Student: Which surface of this gammaproteobacterial cytochrome c does the 82-residue minibinder cover?

The target is: MIRAVFLLGALSISPLAGADDHRAQVNYMIHCQGCHLPDAVGFDGRVPRMKDFAGYFLHSEQGREFLIRVPGVSSASLPDDEIAELINWLLVTYSIAQLPADFSPFTTTEVASLRSRPESDPEATRKIILDRIAADSPALARQMAVVID

The starting design is: MEEKKKYSKKHPKELAKLAADYDEESDKLRDEMLDAYWKHGLAYVMKNLYDEKGEFYQKKAKLNEKFSKRFDELIEKLKAKQ

Backbone model:
């Protein structure tokens, strides 16, 4: 355990990371095998990239909701508060550069509501959401186009 | 995005290198922002990301410009070989 690195990801364990970050990291490792969100590494072309991309969804209300409604998240065997903790941790850890200026963390109540409405066609809905974000913001469209999957 | 997927199927080595280089530089920026997040909090990071004079705004803009240009040049080069 490196004290200089105590402030960052490898300390997913340290008091600086807090119990919420450690639990979120463990839950990510256990549960993301069935998650429809892109994994942080994004190595295969069949699973959409989440690393350095997932934060773009927060630029629309439908995109924010989509991150919880996708089957891998909505159906995960975790309580609502741990889902909120997991998603907030993922967004900061892997996509902080894409978060909107006014990003607000997901809440337990919000997660509970959204999980009751699972997404039935994630691929089509994802495309609609990203197309709308790109149409509404030329700057975001250019940024998203740079991401290489 | 559709154009990227199309050319990655036809020219996997060239697009894979571009993707790896992008990932390496994106990782550096993200690590710097996470360090700032732990030291100063999310509001500090967002200010520096969205203020045009901010450190993260400038680094993100340079990264995106560099790789947008490299992608365009690579696609034009690959089209010329057809």

Tutor: It covers a largely hydrophobic helix and the loop after it, a charged loop, and the C-terminal end. All structures and outcomes here are predictions, not measurements. Each variant is built on and compared with the template, the best design so far.

Student: What do the binder substitutions Leu42→Val and Lys60→Thr do?

Tutor: They are predicted to destabilize the complex severely, leaving no reliable pose. In the template, Leu42 on helix 3 touches target Ile96, and Lys60 on helix 4 hydrogen-bonds to target Gln143 and the Ala97 backbone. Shorter side chains may not reach.

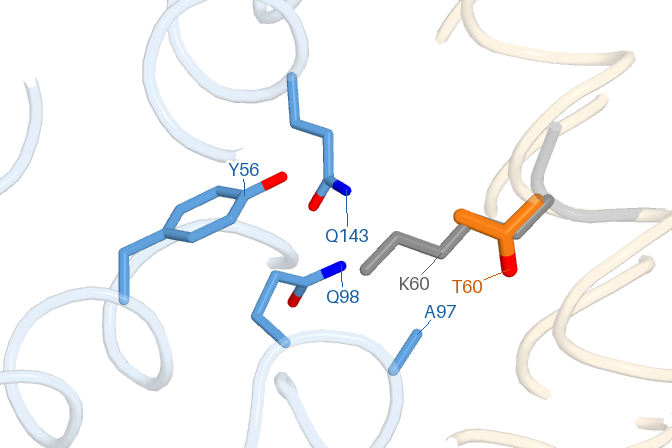
Lys60→Thr overlaid on the template pose near target Ala97 and Gln143, with the old side chain gray, the new orange and target residues blue. Dashes in these pictures mark polar contacts in a single prediction; the text goes by what most predictions agree on, which may be fewer bonds.

Student: And Lys4→Phe with Arg30→Phe?

Tutor: That scores far below the template, with no dependable placement. Lys4 only grazes the target, but Arg30 on helix 2 pairs with target Asp52, hydrogen-bonds to the Thr93 backbone and lies against Tyr94. Phenylalanine can make neither polar interaction.

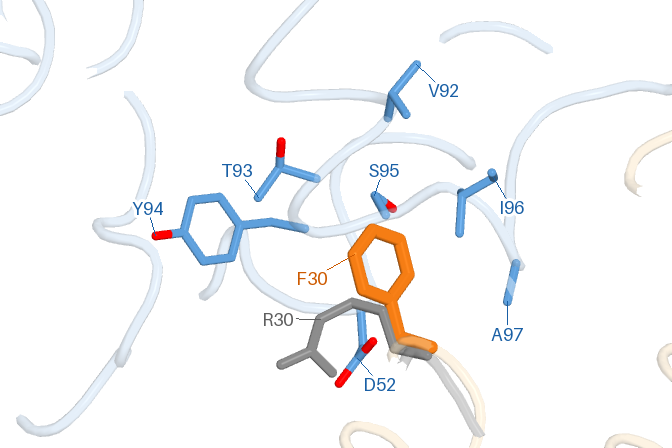
Arg30→Phe on the template pose, near target Asp52, Thr93 and Tyr94.

Student: What about Lys4→Gln with Arg30→Met?

Tutor: This too is a much poorer predicted binder, its pose unresolved. Methionine is flexible but uncharged, suggesting that arginine's polar tip matters, although both variants also replace Lys4.

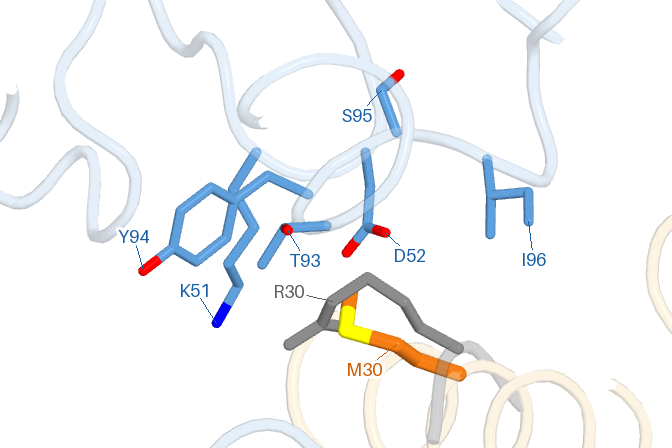
Arg30→Met on the template pose, near target Lys51, Asp52 and Tyr94.

Student: How does Leu34→Gly fare?

Tutor: It is computed to be highly unfavorable, and no clear arrangement emerges. Leu34 nestles against target Val92, Thr93 and Ile96. Glycine removes that side chain and may also loosen helix 2.

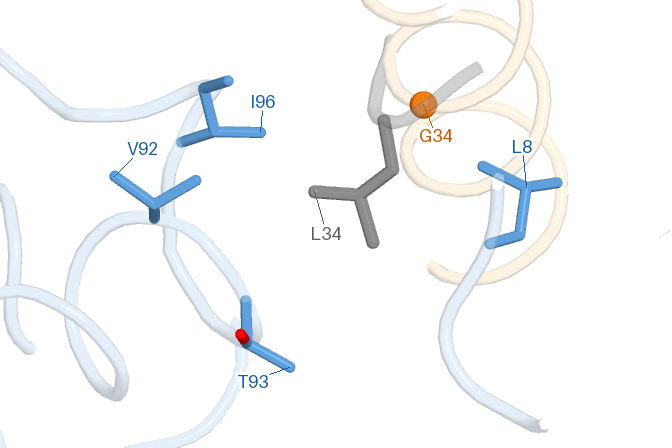
Leu34→Gly on the template pose, near target Val92, Thr93 and Ile96.

Student: And Leu49→Tyr?

Tutor: It is predicted to be strongly deleterious. Leu49 on helix 3 rests on target Ala97. A larger, polar-tipped ring may not fit there, though the variant's geometry is too uncertain to tell.

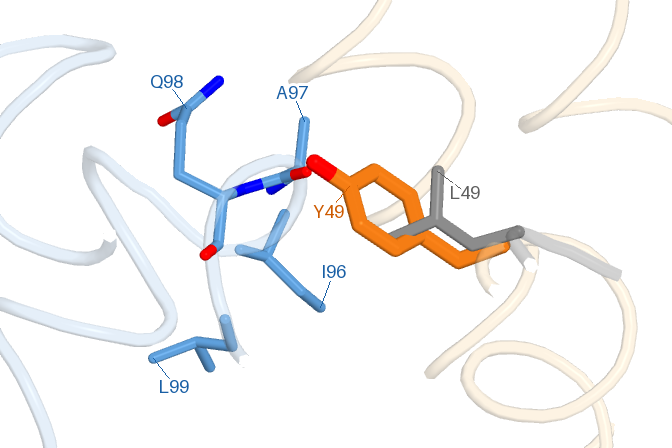
Leu49→Tyr on the template pose, near target Ala97.

Student: What happens with Leu18→Gly and Val45→Arg?

Tutor: The variant scores far below the template and has no settled pose. Leu18 covers target Ile148, and Val45 meets target Ile96. Stripping one hydrophobic contact or pushing a charge into the other could each be responsible.

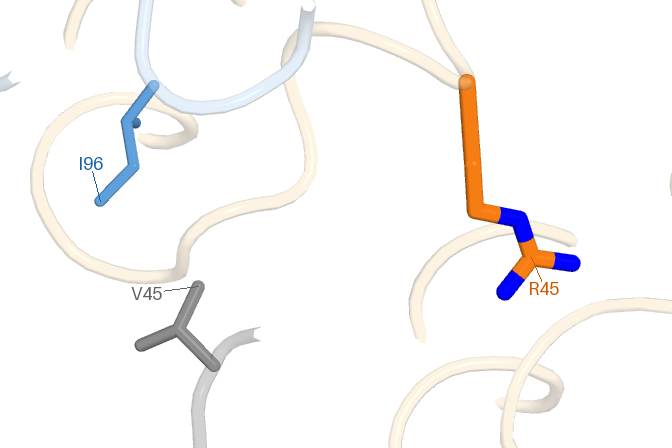
Val45→Arg on the template pose, beside target Ile96.

Student: Asp27→Gln with Met46→Gly?

Tutor: Together they are predicted to destabilize the complex greatly. Asp27 forms a salt bridge with target Lys51, while Met46 touches target Leu99. The charge and the hydrophobic side chain go together, and no trustworthy pose shows which matters more.

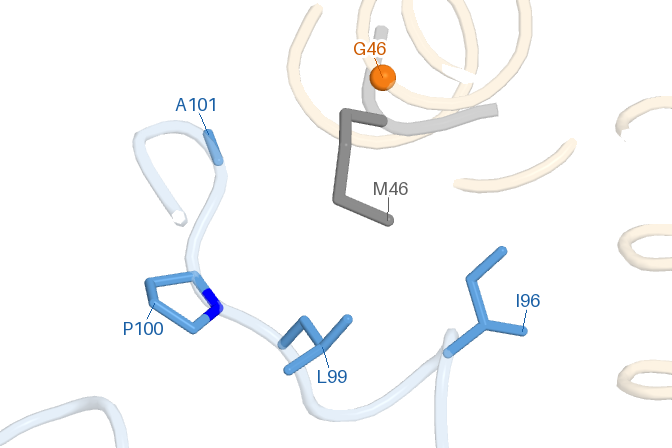
Met46→Gly near target Ile96 and Leu99.

Student: How about Tyr37→Ile and Phe67→Leu?

Tutor: That gives a much poorer predicted binder, with unclear placement. Tyr37 lies across target Val92 and Ile96, whereas Phe67 only brushes target Val146. Losing the tyrosine seems the likelier cause, but it isn't isolated.

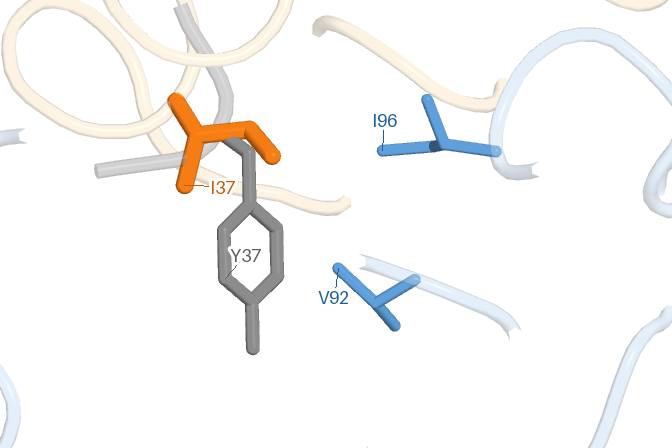
Tyr37→Ile on the template pose, near target Val92 and Ile96.

Student: And Lys60→Phe alone?

Tutor: It is computed to be very unfavorable, leaving the pose in doubt. The ring cannot replace lysine's hydrogen bonds to target Ala97 and Gln143, so this site probably needs a long hydrogen-bond donor.

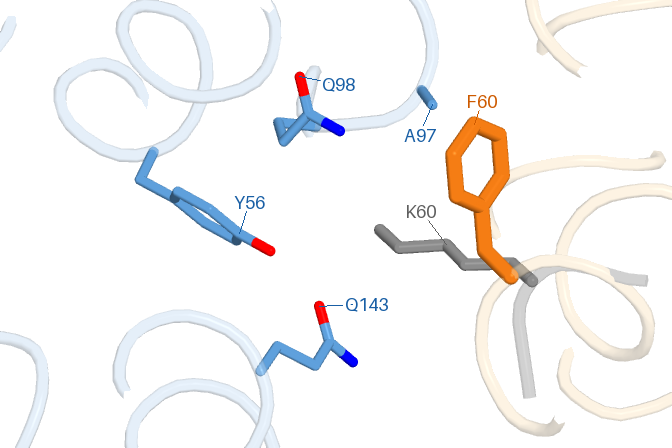
Lys60→Phe on the template pose, near target Ala97 and Gln143.

Student: What about Tyr50→Gly with Phe71→Leu?

Tutor: This variant scores above the template and replaces it. On helix 4, Leu71 meets target Ala145, where Phe71 has no consistent contact, and binder Asn64 and Phe67 settle against target Gln143 and Val146. Glycine gives up tyrosine's hydrogen bond to the target Leu99 backbone and most of its packing against Pro100 and Ala101. Target Ile96 loses binder Tyr37 and Leu42 but gains Met46. The helix 4 gains plausibly outweigh the losses.

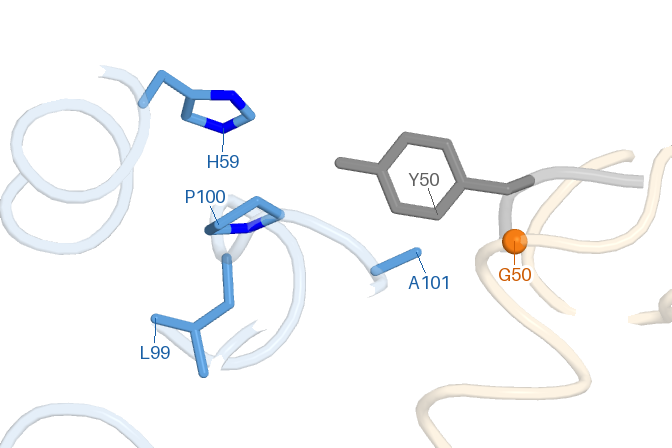
Tyr50→Gly near target Leu99, Pro100 and Ala101.

Student: Then Val45→Leu with Leu71→Ile?

Tutor: The pair is predicted to be severely deleterious, with no credible pose. Val45 and Leu71 contact target Ile96 and Ala145, respectively. Both replacements remain hydrophobic, so size or branching probably matters at one site or both.

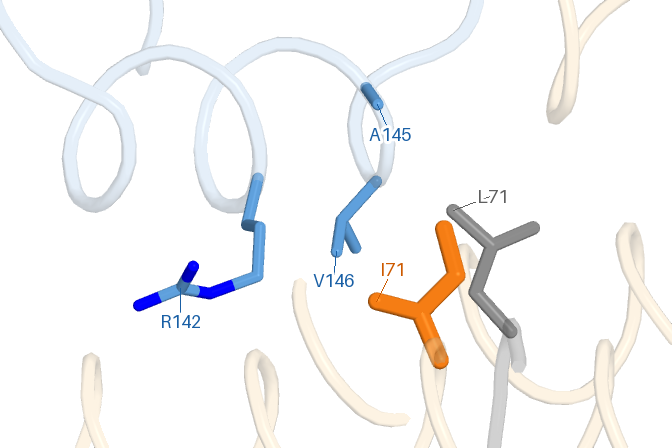
Leu71→Ile near target Arg142, Ala145 and Val146.

Student: And Leu15→Phe with Gly50→Tyr?

Tutor: This is a better predicted binder and becomes the template. Tyr50 recovers its backbone hydrogen bond and packing along the target loop, and binder Tyr37 and Leu42 return to target Ile96. Phe15 skims target Ile148, while Leu15 has no lasting contact. The contacts point toward the tyrosine, though Phe15 may contribute.

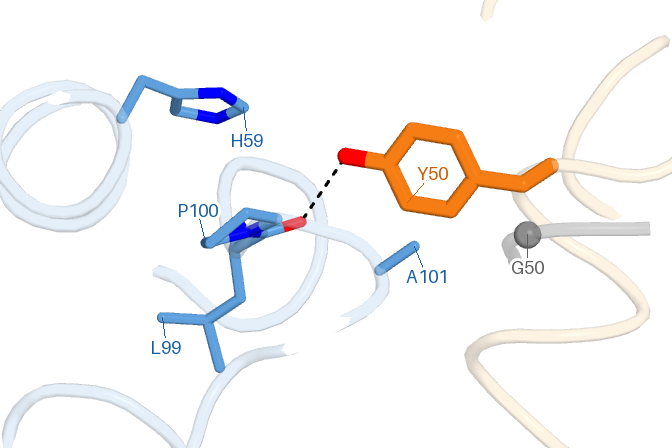
Gly50→Tyr near target Leu99, Pro100 and Ala101.

Student: What do Tyr37→Thr and Leu71→Trp do?

Tutor: They are predicted to destabilize the complex sharply, and the binder cannot be placed reliably. Threonine may be too small to cover target Val92 and Ile96 as Tyr37 does. Tryptophan may crowd target Ala145 and Val146, which Leu71 touches lightly in this template.

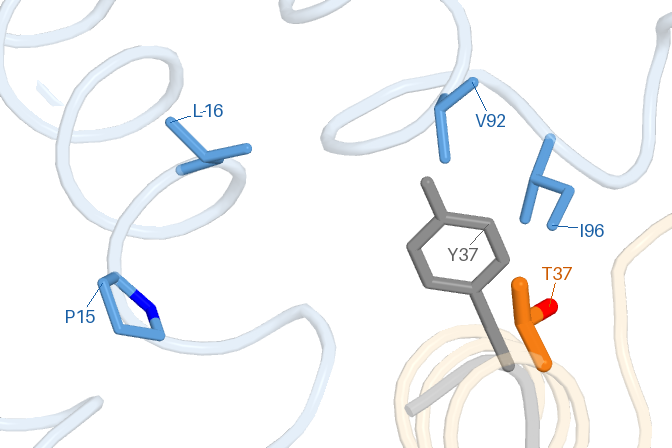
Tyr37→Thr near target Leu16, Val92 and Ile96.

Student: Gly41→Val with Tyr50→Leu?

Tutor: That scores far below the template, without a well-defined pose. Leucine lacks the hydroxyl for bonding to target Leu99, yet the Gly50 variant manages without it. Gly41 has no regular target partner but sits in a binder loop, whose turn valine might strain.

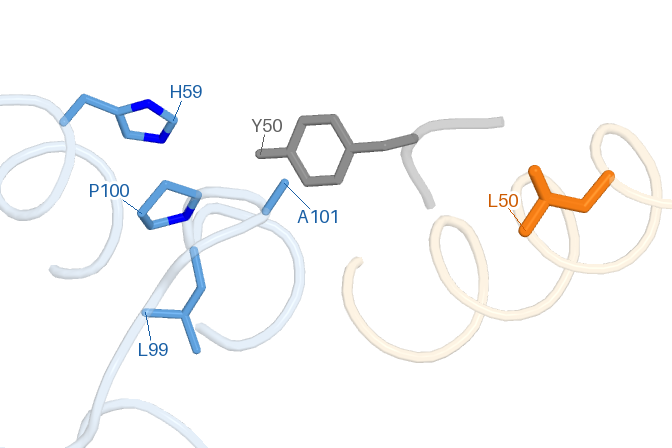
Tyr50→Leu on the template pose, near target Leu99, Pro100 and Ala101.

Student: How does Ala19→Leu fare?

Tutor: It is predicted to be strongly beneficial and is carried forward. Ala19 on helix 2 touches target Ile148, whereas leucine reaches Val147. Binder Met1 also gains target Met144 and Ile148, and binder Leu71 closes onto target Val146. The larger side chain appears to improve packing around the target's hydrophobic C-terminal end.

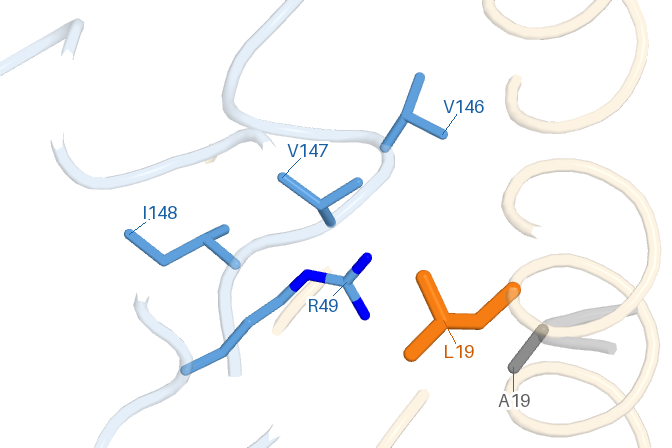
Ala19→Leu near target Val146, Val147 and Ile148.

Student: And Tyr22→Asn with Asp27→Lys?

Tutor: The combination is computed to be highly unfavorable, and its pose is uncertain. Asparagine removes the ring covering target Val146 and Val147. Lysine reverses the charge facing target Lys51, possibly turning attraction into repulsion.

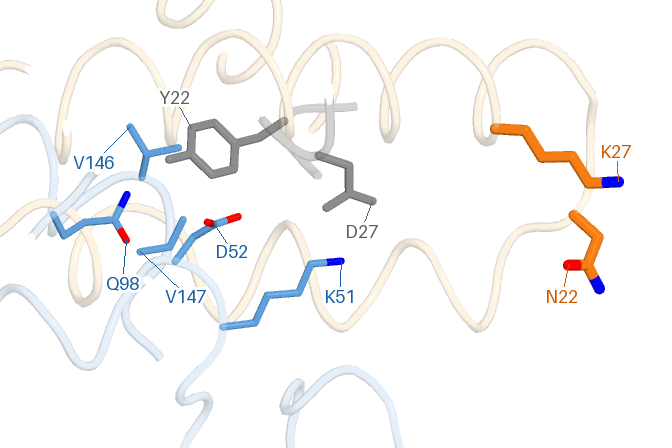
Tyr22→Asn and Asp27→Lys on the template pose, near target Lys51, Val146 and Val147.

Student: What about Lys4→Phe with Lys60→Phe?

Tutor: It is a far poorer predicted binder, lacking a convincing placement. In this template, Lys4 on helix 1 hydrogen-bonds to the target backbone at Ala145 and Ile148, and Lys60 does so at Ala97. Phenylalanine side chains cannot. Given its earlier result alone, Lys60→Phe may suffice to explain this.

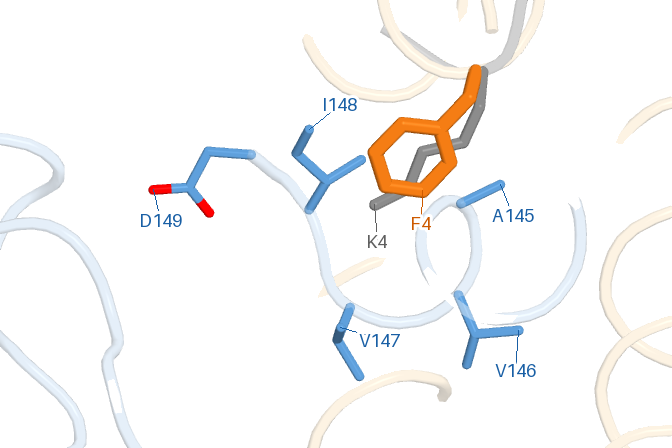
Lys4→Phe on the template pose, near target Ala145 and Ile148.

Student: Arg30→Lys with Leu42→Thr?

Tutor: This scores far below the template. Lys30 keeps the salt bridge to target Asp52 but loses arginine's contact with Tyr94. Thr42 loses leucine's hold on target Ile96 and Phe103, and binder Leu34 slips off target Thr93 and Ile96. Preserving the charge apparently cannot offset the lost packing.

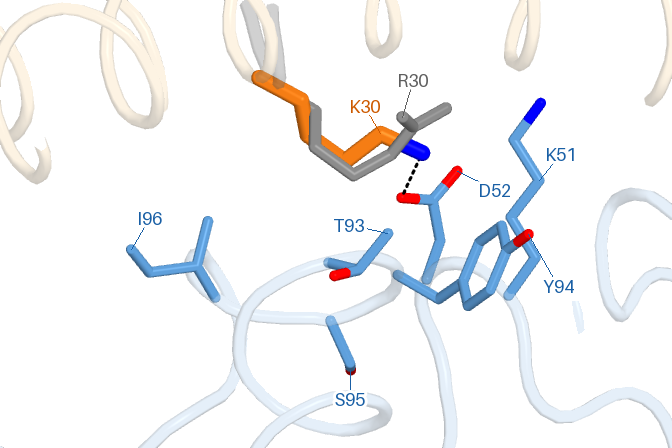
Arg30→Lys near target Lys51, Asp52 and Tyr94.

Student: And Tyr22→Phe with Asp27→Glu?

Tutor: The pair is predicted to be about neutral, so the template stays. Phe22 still covers target Val146 and Val147, suggesting that the ring matters more than the hydroxyl. Glu27 loses the salt bridge to target Lys51, while binder Asp72 gains one with target Arg142, perhaps compensating.

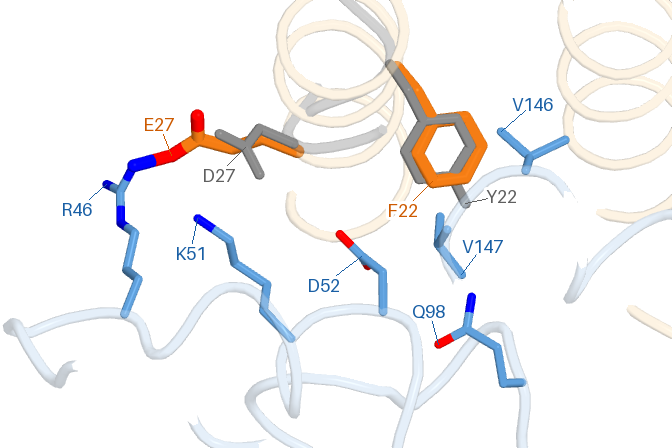
Tyr22→Phe and Asp27→Glu near target Lys51, Val146 and Val147.

Student: Which design ranks highest overall?

Tutor: The one carrying Leu15→Phe, Ala19→Leu and Phe71→Leu, with Tyr50 restored. It scores far above the start, and its interface is predicted with confidence.

Its sequence is: MEEKKKYSKKHPKEFAKLLADYDEESDKLRDEMLDAYWKHGLAYVMKNLYDEKGEFYQKKAKLNEKFSKRLDELIEKLKAKQ

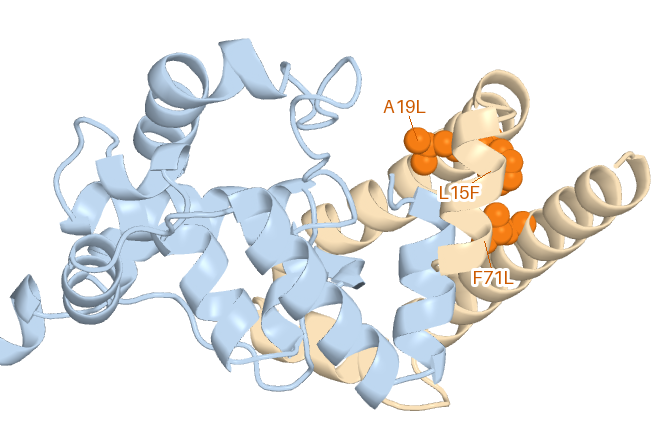
The final complex, with the target pale blue, the binder pale orange and side chains that differ from the start as orange spheres.

Student: So what does this target want from a binder?

Tutor: The predictions favor closely fitted hydrophobic side chains on two patches. Binder Leu34, Tyr37, Leu42, Val45 and Leu49 cover the area around target Ile96 and Ala97. Binder Leu19, an aromatic ring at 22 and Leu71 cover target Ala145 through Val147.

They also favor polar groups around that packing: binder Arg30 against target Asp52, and binder Lys60, probably with Lys4 and Tyr50, bonding to the target backbone. The salt bridge from binder Asp27 looks more negotiable.

The clearest things to avoid in the binder are glycine at 34, tyrosine at 49 and phenylalanine at 60. Paired substitutions warn, less specifically, against shrinking the side chains around target Ile96 or introducing charge there.